# Fitting a nanobody to the toxin CcdB

The surface of CcdB that this nanobody covers is largely hydrophobic, built from strands, the loops around them and a helix near the C-terminus. It offers aromatic and aliphatic side chains to lean on, and exposed backbone for hydrogen bonds. CcdB is a bacterial toxin that poisons DNA gyrase.

Target sequence: MTQFDVRRTSEGALVIDCQSNLLRHLNTRLVVPLLPVDQFEVVARRLNPLFTIGETDYVMYTQFAATLTVNQLGEVVMNLDDDSLAIIGALDVLVTGV

Starting nanobody: QVQLQESGGGLVQPGGSLRLSCAASGDISSANAVGWYRQAPGHQRELVAVKKTDGEALYTESVKGRFTISRDNARKMVYLQMNSLKPEDTAVYYCNAMRLETIGGEWVLYEYWGQGTQVTVSS

Structure prediction before any mutation:
């Protein structure tokens, strides 16, 4: 488990695992849903960045950041560490307001 | 299915207060999150406040301590109390309700937006 892994939940839906690598021993993970871009009517500035995963563009739906247990997470699809500034920036909008 | 209608906007002097109301035409109790967003001319829409059903309210930094979001499911209302208003708070304010769920292993988003209400803080 590595920070910014894109994982499928046990139900198959995509999330970004945002949990710090310093906290990987916890039974819980902070995750954010990834939704196909065509489901969005309005993306909010910096809150909802886009990422390409495979052949599909996804939006990070930061408003729905949630905690899942490790048992609720399955396959690692890829890792978005190269996009860490955008991911952290989105979380900063939610957590710190900037 | 669900329609949102904002009210309570208007013209106010700097330092003043307004309370925005958002009436839903249907049951919003199933919404996982409610929120307020704003858009000034020439700018992209931005988050003001969001409240998930089982979470604390979260605010953009520029409004923290001045604005308060609240929700009354029985009355199908969402509110934004706006205190200590500043000229930079001038914008159209949009009420939003969202439900996110999994159907067949896919995320499904239900997203409801109001028409917006103008808030103008005079300089």

Residues are numbered sequentially along each chain, not by an antibody scheme. All structures and binding effects here are inferred by computation, not observed.

At the start, the binder's CDR3 lies across the target's Ala13, Pro33, Leu35 and Tyr61. All three CDRs meet around target Phe64, and CDR2 also reaches target Leu94. Each variant is built on, and compared with, the best design so far, called the parent sequence.

## T102V

T102V is predicted to be favorable for binding. In CDR3, Thr102 hydrogen-bonds to target Glu11 and rests against it. Valine has nearly the same shape, with a methyl in place of the hydroxyl, so it gives up the bond but touches both Glu11 and Ala13. Nearby, binder Trp107 adds target Val15 and Leu34, while some framework contacts disappear.

A hydrogen bond on an exposed loop competes with water, so the extra nonpolar contact is plausibly worth more. This variant becomes the parent sequence.

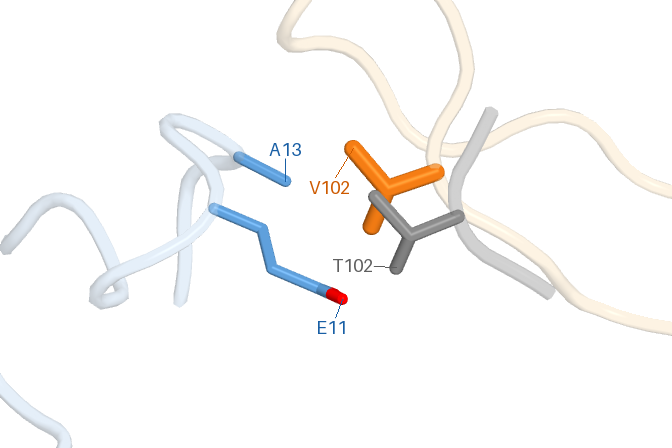
T102V beside target Glu11 and Ala13, with the old side chain gray, the new one orange and target residues blue. Dashes in these pictures mark polar contacts in a single prediction; the text follows the consensus of the predictions, so the two can differ.

## N32P, L58N and E106K

Together, N32P, L58N and E106K are a large predicted loss for binding, and the binder has no reliable placement. Asn32 in CDR1 and Glu106 in CDR3 only graze the target, but Leu58 in CDR2 sits against target Leu94. Asparagine is a poor partner for that leucine, though the proline or the charge reversal could also be responsible.

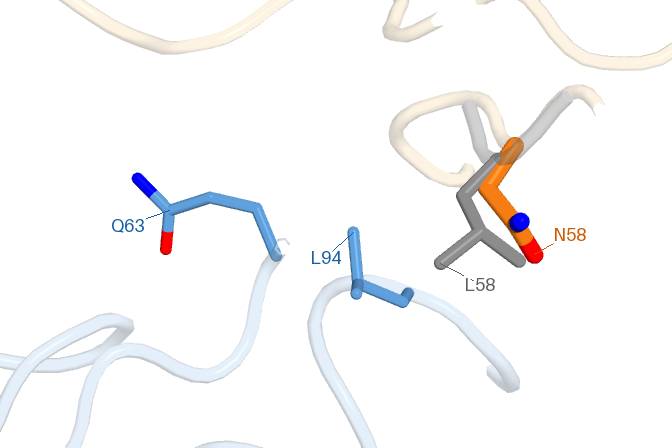
L58N near target Gln63 and Leu94, overlaid on the parent's pose.

## N32M, V108T and L109Q

The computed effect of N32M, V108T and L109Q on binding is strongly negative, leaving the binding mode uncertain. Binder Asn32 and Val108 are peripheral, whereas Leu109 in CDR3 nestles against target Leu35, Phe40 and Tyr61, with its backbone bonded to Gln39. A polar amide in that greasy spot is the likeliest problem.

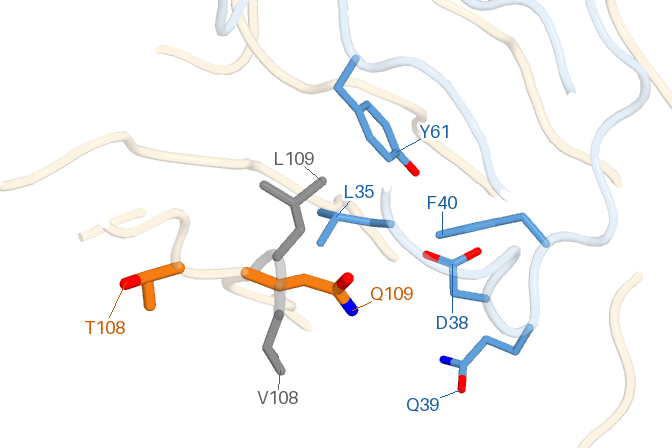
L109Q and V108T with target Leu35, Gln39, Phe40 and Tyr61.

## L58I, M98G and L109F

Introducing L58I, M98G and L109F sharply decreases the predicted affinity, and no dependable pose emerges. Glycine removes the CDR3 methionine that covers target Tyr61 and Phe64, phenylalanine may crowd the site of binder Leu109, and isoleucine reshapes the contact with target Leu94. Their effects cannot be separated.

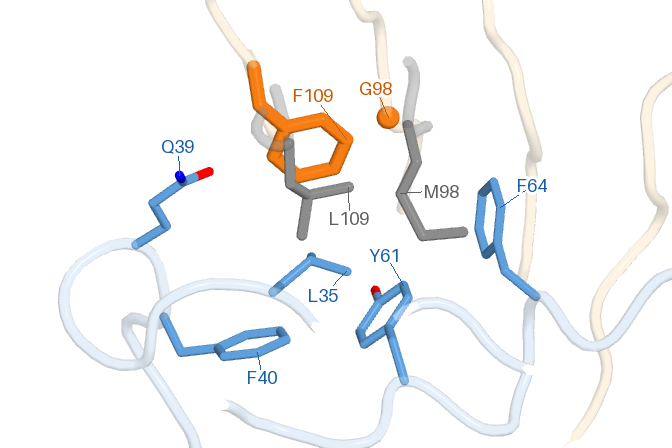
L109F and M98G near target Leu35, Phe40, Tyr61 and Phe64, overlaid on the parent's pose.

## L58V, Y59V and L100F

L58V, Y59V and L100F are predicted to be very unfavorable for binding, with the docking left unresolved. The valines shrink the CDR2 side chains facing target Leu94. In CDR3, Leu100 fits among target Pro33, Leu35 and Phe64, where a rigid ring may be too bulky even though it is hydrophobic.

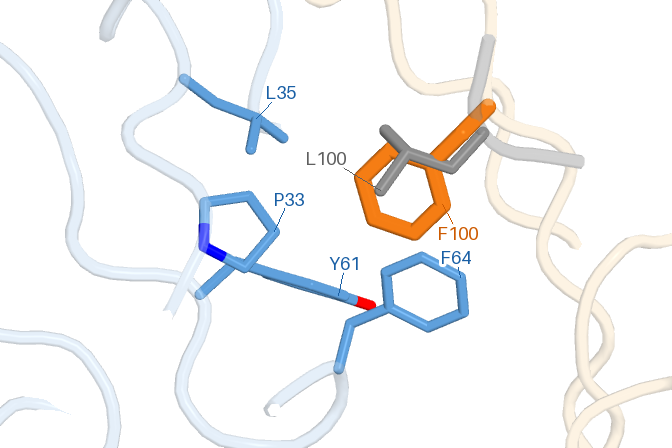
L100F among target Pro33, Leu35, Tyr61 and Phe64.

## L100S, G105I and L109P

L100S, G105I and L109P amount to a heavy loss in modelled binding, and the binder finds no convincing position. Both CDR3 leucines touching target Leu35 are gone, and proline also removes a backbone NH. Isoleucine adds bulk where binder Gly105 skims the target's Glu11 loop. Any of these could unseat CDR3.

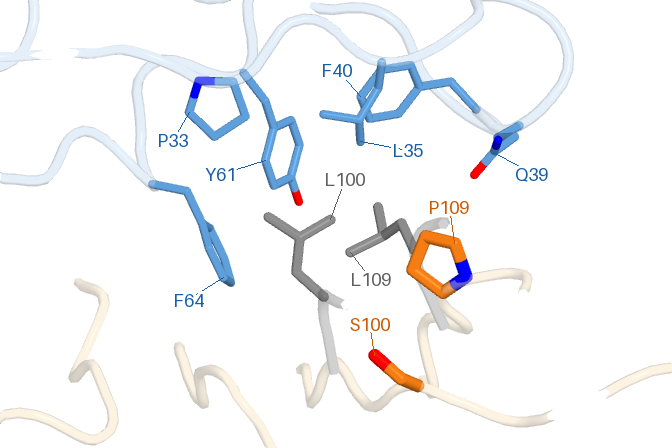
L109P and L100S near target Pro33, Leu35, Phe40 and Phe64, overlaid on the parent's pose.

## A33D, G105N and E111D

The predicted effect of A33D, G105N and E111D is strongly negative, with no trustworthy complex. Ala33 in CDR1 touches target Phe64, whose ring offers little to a carboxylate. In CDR3, asparagine replaces the flexible Gly105, and aspartate may be too short for the hydrogen bond that Glu111 makes to target Tyr61.

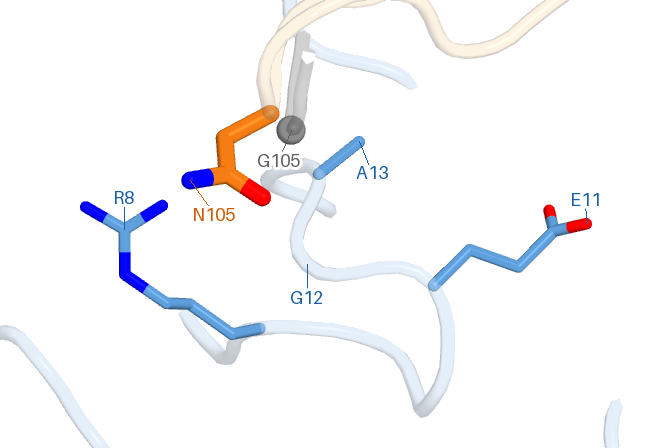
G105N beside target Arg8, Glu11, Gly12 and Ala13.

## K52P

Introducing K52P decreases the predicted affinity. Lys52 in CDR2 lays its long chain against target Phe64 and hydrogen-bonds to the backbone of Ala65. Proline has neither the reach nor a donor, and makes no lasting contact. The bonds from binder Tyr37 to target Gln63 and from binder Glu111 to target Tyr61 also vanish. Binder Asn32 settles onto Phe64, apparently too little to compensate.

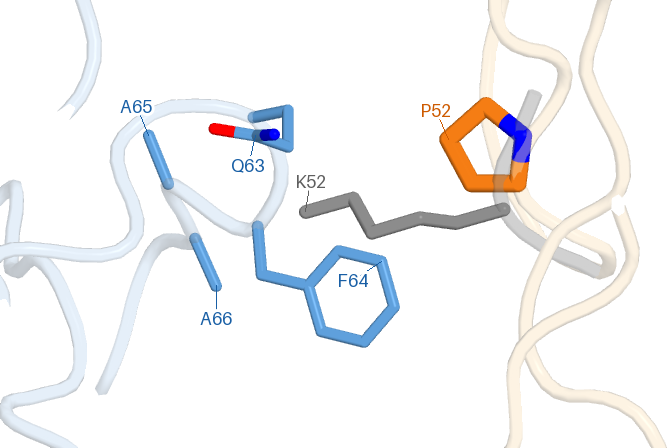
K52P with target Gln63, Phe64, Ala65 and Ala66.

## N32R, L58I and V108I

N32R, L58I and V108I are computed to be unfavorable for binding. Arg32 improves on the asparagine's glancing touch, lying against target Phe64 and bonding to its backbone. Ile58 keeps target Leu94, and Ile108 remains marginal. The framework, however, loses its hold on target Leu47, Gln63 and Thr96. That may outweigh the local gain, but the contacts do not settle the cause.

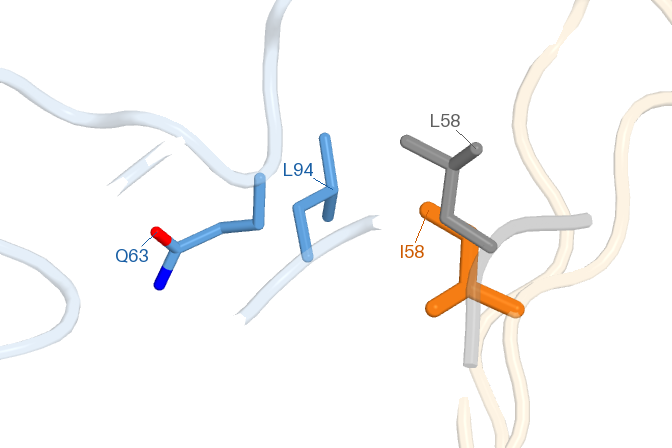
L58I near target Gln63 and Leu94.

## A33E, L58T and W107F

A33E, L58T and W107F are a large predicted loss for binding. In CDR3, phenylalanine retains much of Trp107's hydrophobic footprint but lacks the indole NH, and the hydrogen bond to the backbone of target Leu14 disappears. The shorter Thr58 lets go of target Leu94, and Glu33 puts a charge against target Phe64. All three may contribute.

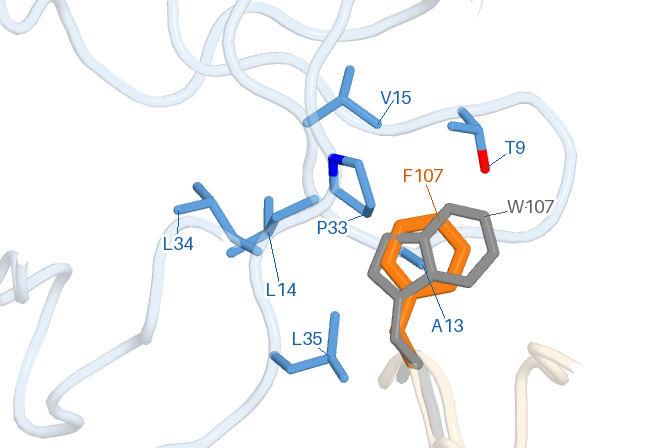
W107F among target Ala13, Leu14, Val15, Pro33 and Leu35.

## K52P, G55W and M98Q

The effect of K52P, G55W and M98Q on predicted binding is positive, and the pose shifts. Gly55 in CDR2 has no steady contact, but tryptophan reaches target Ala65 and Leu94 and bonds to the Ala65 backbone, as Lys52 does in the parent. Pro52 now rests on target Gln63. Gln98 keeps the methionine's contact with target Tyr61 and adds a hydrogen bond, though it slips off Phe64.

K52P is a setback alone, so context matters: Trp55 plausibly takes over the lysine's job, although Gln98 may share the credit. All three mutations enter the parent sequence.

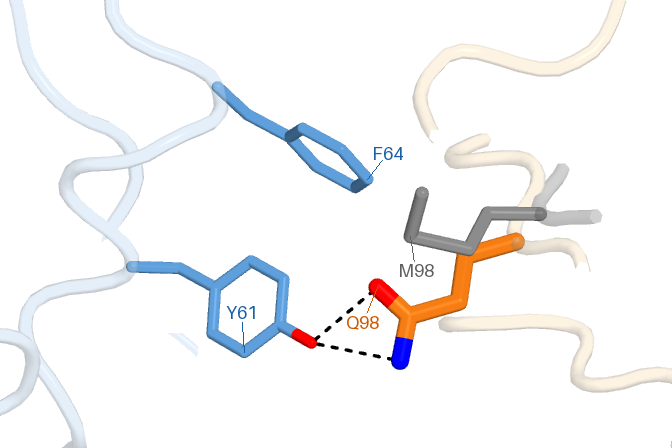
M98Q beside target Tyr61 and Phe64.

## A33V, E56N and E101R

Introducing A33V, E56N and E101R greatly decreases the expected affinity, and the binder's placement becomes uncertain. Valine enlarges the CDR1 side chain against target Phe64. Neither Glu56 in CDR2 nor Glu101 in CDR3 holds the target, so the contacts explain little. The shift toward positive charge or a change in loop shape may matter.

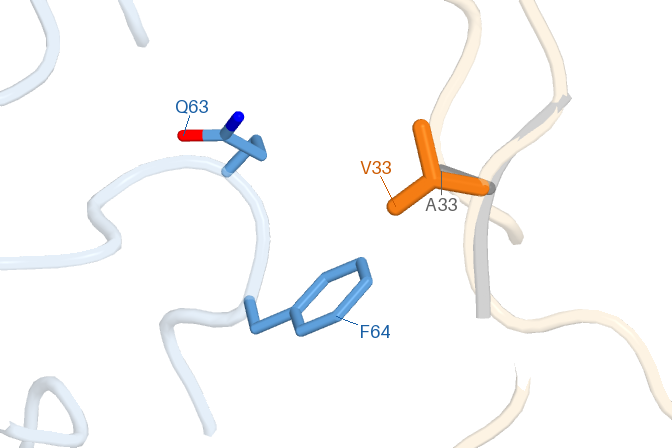
A33V near target Gln63 and Phe64, overlaid on the parent's pose.

## A33V, L58I and E111S

A33V, L58I and E111S are favorable for modelled binding. Val33 extends alanine's contact with target Phe64 to Gln63. Ile58 touches target Leu47 and Leu94 just as leucine does, and Ser111 removes a charge near target Glu41, perhaps easing repulsion. Binder Trp55 gains target Leu30, while CDR3 sheds some contact with Val15, Leu34 and Leu35.

No single mutation can claim the gain, but A33V and L58I are evidently tolerated here, despite appearing in earlier losses. This becomes the parent sequence.

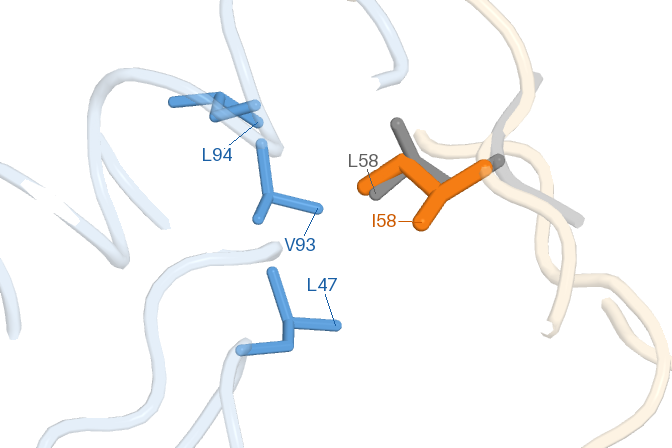
L58I with target Leu47, Val93 and Leu94.

## V50L, P52F and W55Y

V50L, P52F and W55Y are a major loss for predicted binding. In CDR2, Leu50 gains target Gln63, and Phe52 adds Leu94 to the proline's Gln63 contact. But Tyr55 keeps none of tryptophan's grip on target Leu30, Ala65 and Leu94, including the backbone bond. Tyrosine may fit poorly, or its enlarged neighbors may displace it.

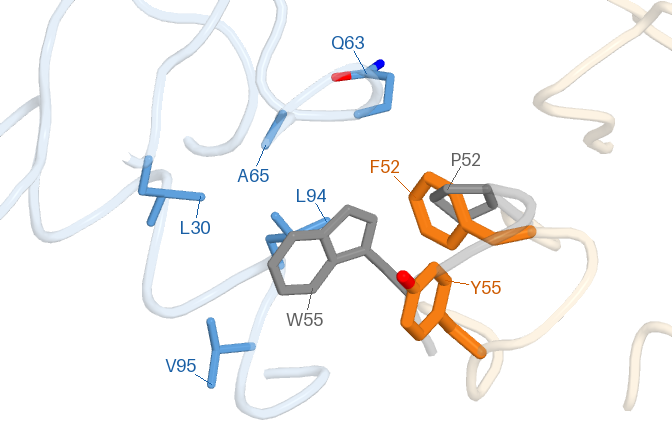
W55Y and P52F with target Leu30, Gln63, Ala65 and Leu94.

## I58L, L100A and L109Q

The modelled effect of I58L, L100A and L109Q is strongly negative, with no settled pose. Leucine at binder position 58 has served in earlier parents, so suspicion falls on CDR3. Alanine would leave a gap among target Pro33, Leu35 and Phe64, and glutamine puts a polar group against Phe40 and Tyr61.

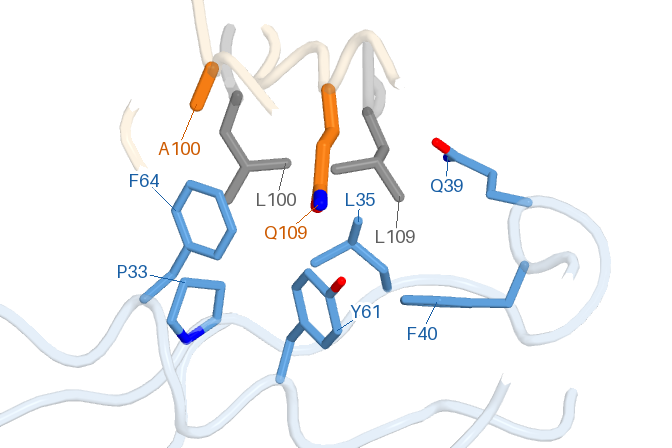
L109Q and L100A near target Pro33, Leu35, Phe40 and Tyr61, overlaid on the parent's pose.

## W55L, Q98I and R99F

Introducing W55L, Q98I and R99F sharply lowers the computed affinity and leaves the docking in doubt. Leucine lacks Trp55's broad ring and its donor for the target's Ala65 backbone, and isoleucine cannot make Gln98's bond to target Tyr61. Binder Arg99 only brushes Phe64, so it is the less obvious suspect.

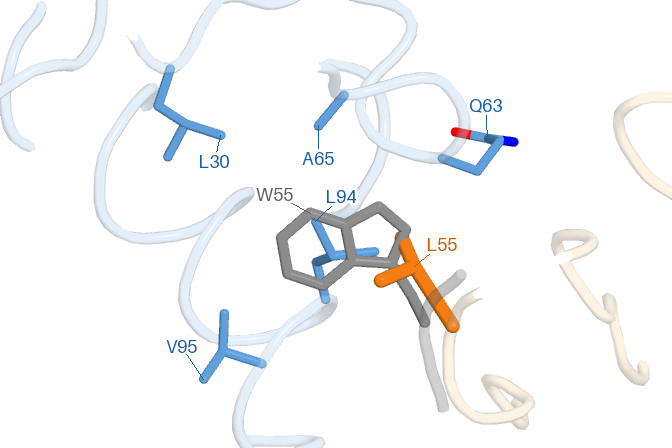
W55L with target Leu30, Gln63, Ala65 and Leu94.

## N32F, R99K and G105S

N32F, R99K and G105S are predicted to be highly unfavorable for binding, and again no clear pose forms. Phenylalanine adds bulk where binder Asn32 already meets target Phe64, while R99K is conservative. Even serine may disturb CDR3 at Gly105 if the loop needs glycine's backbone freedom, though the contacts cannot show this.

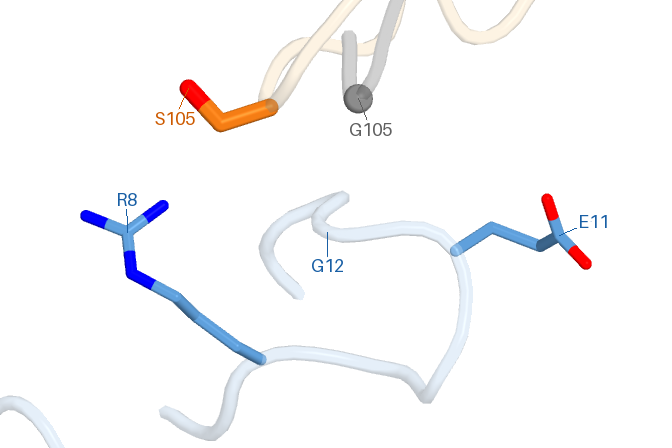
G105S beside target Arg8, Glu11 and Gly12.

## The resulting design

The best design carries A33V, K52P, G55W, L58I, M98Q, T102V and E111S. It is predicted to bind far better than the starting nanobody, with a confidently modelled interface.

Final sequence: QVQLQESGGGLVQPGGSLRLSCAASGDISSANVVGWYRQAPGHQRELVAVKPTDWEAIYTESVKGRFTISRDNARKMVYLQMNSLKPEDTAVYYCNAQRLEVIGGEWVLYSYWGQGTQVTVSS

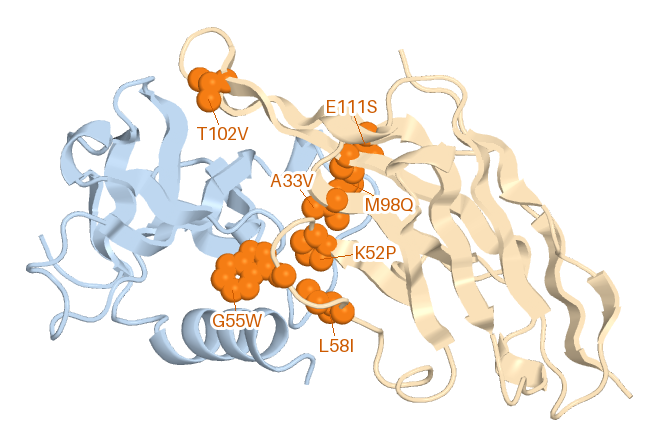
The final complex, with the target pale blue, the binder pale orange and side chains that differ from the start as orange spheres.

## What CcdB wants from a binder

The predictions favor a hydrophobic CDR3: Leu100 among target Pro33, Leu35 and Phe64, Leu109 against Phe40 and Tyr61, and Trp107 spanning Ala13, Pro33 and Leu35 while bonding to the Leu14 backbone. Valine at binder position 102, beside target Glu11 and Ala13, is the only gain isolated as a single mutation. Glutamine at binder position 98 suits target Tyr61, offering both contact and a hydrogen bond.

In CDR2, they favor Trp55 against target Leu30, Ala65 and Leu94, accompanied by Pro52, with isoleucine or leucine at position 58 facing target Leu47 and Leu94. In CDR1, a small nonpolar residue at position 33 suits target Phe64.

The predictions argue against replacing binder Leu100, Leu109, Gly105, Trp55 or Trp107, placing an acid at position 33, or putting a short or polar side chain at position 58. These warnings come from combined mutations, so each is tentative. Removing Lys52 with nothing else to hold the target's Ala65 backbone also looks costly.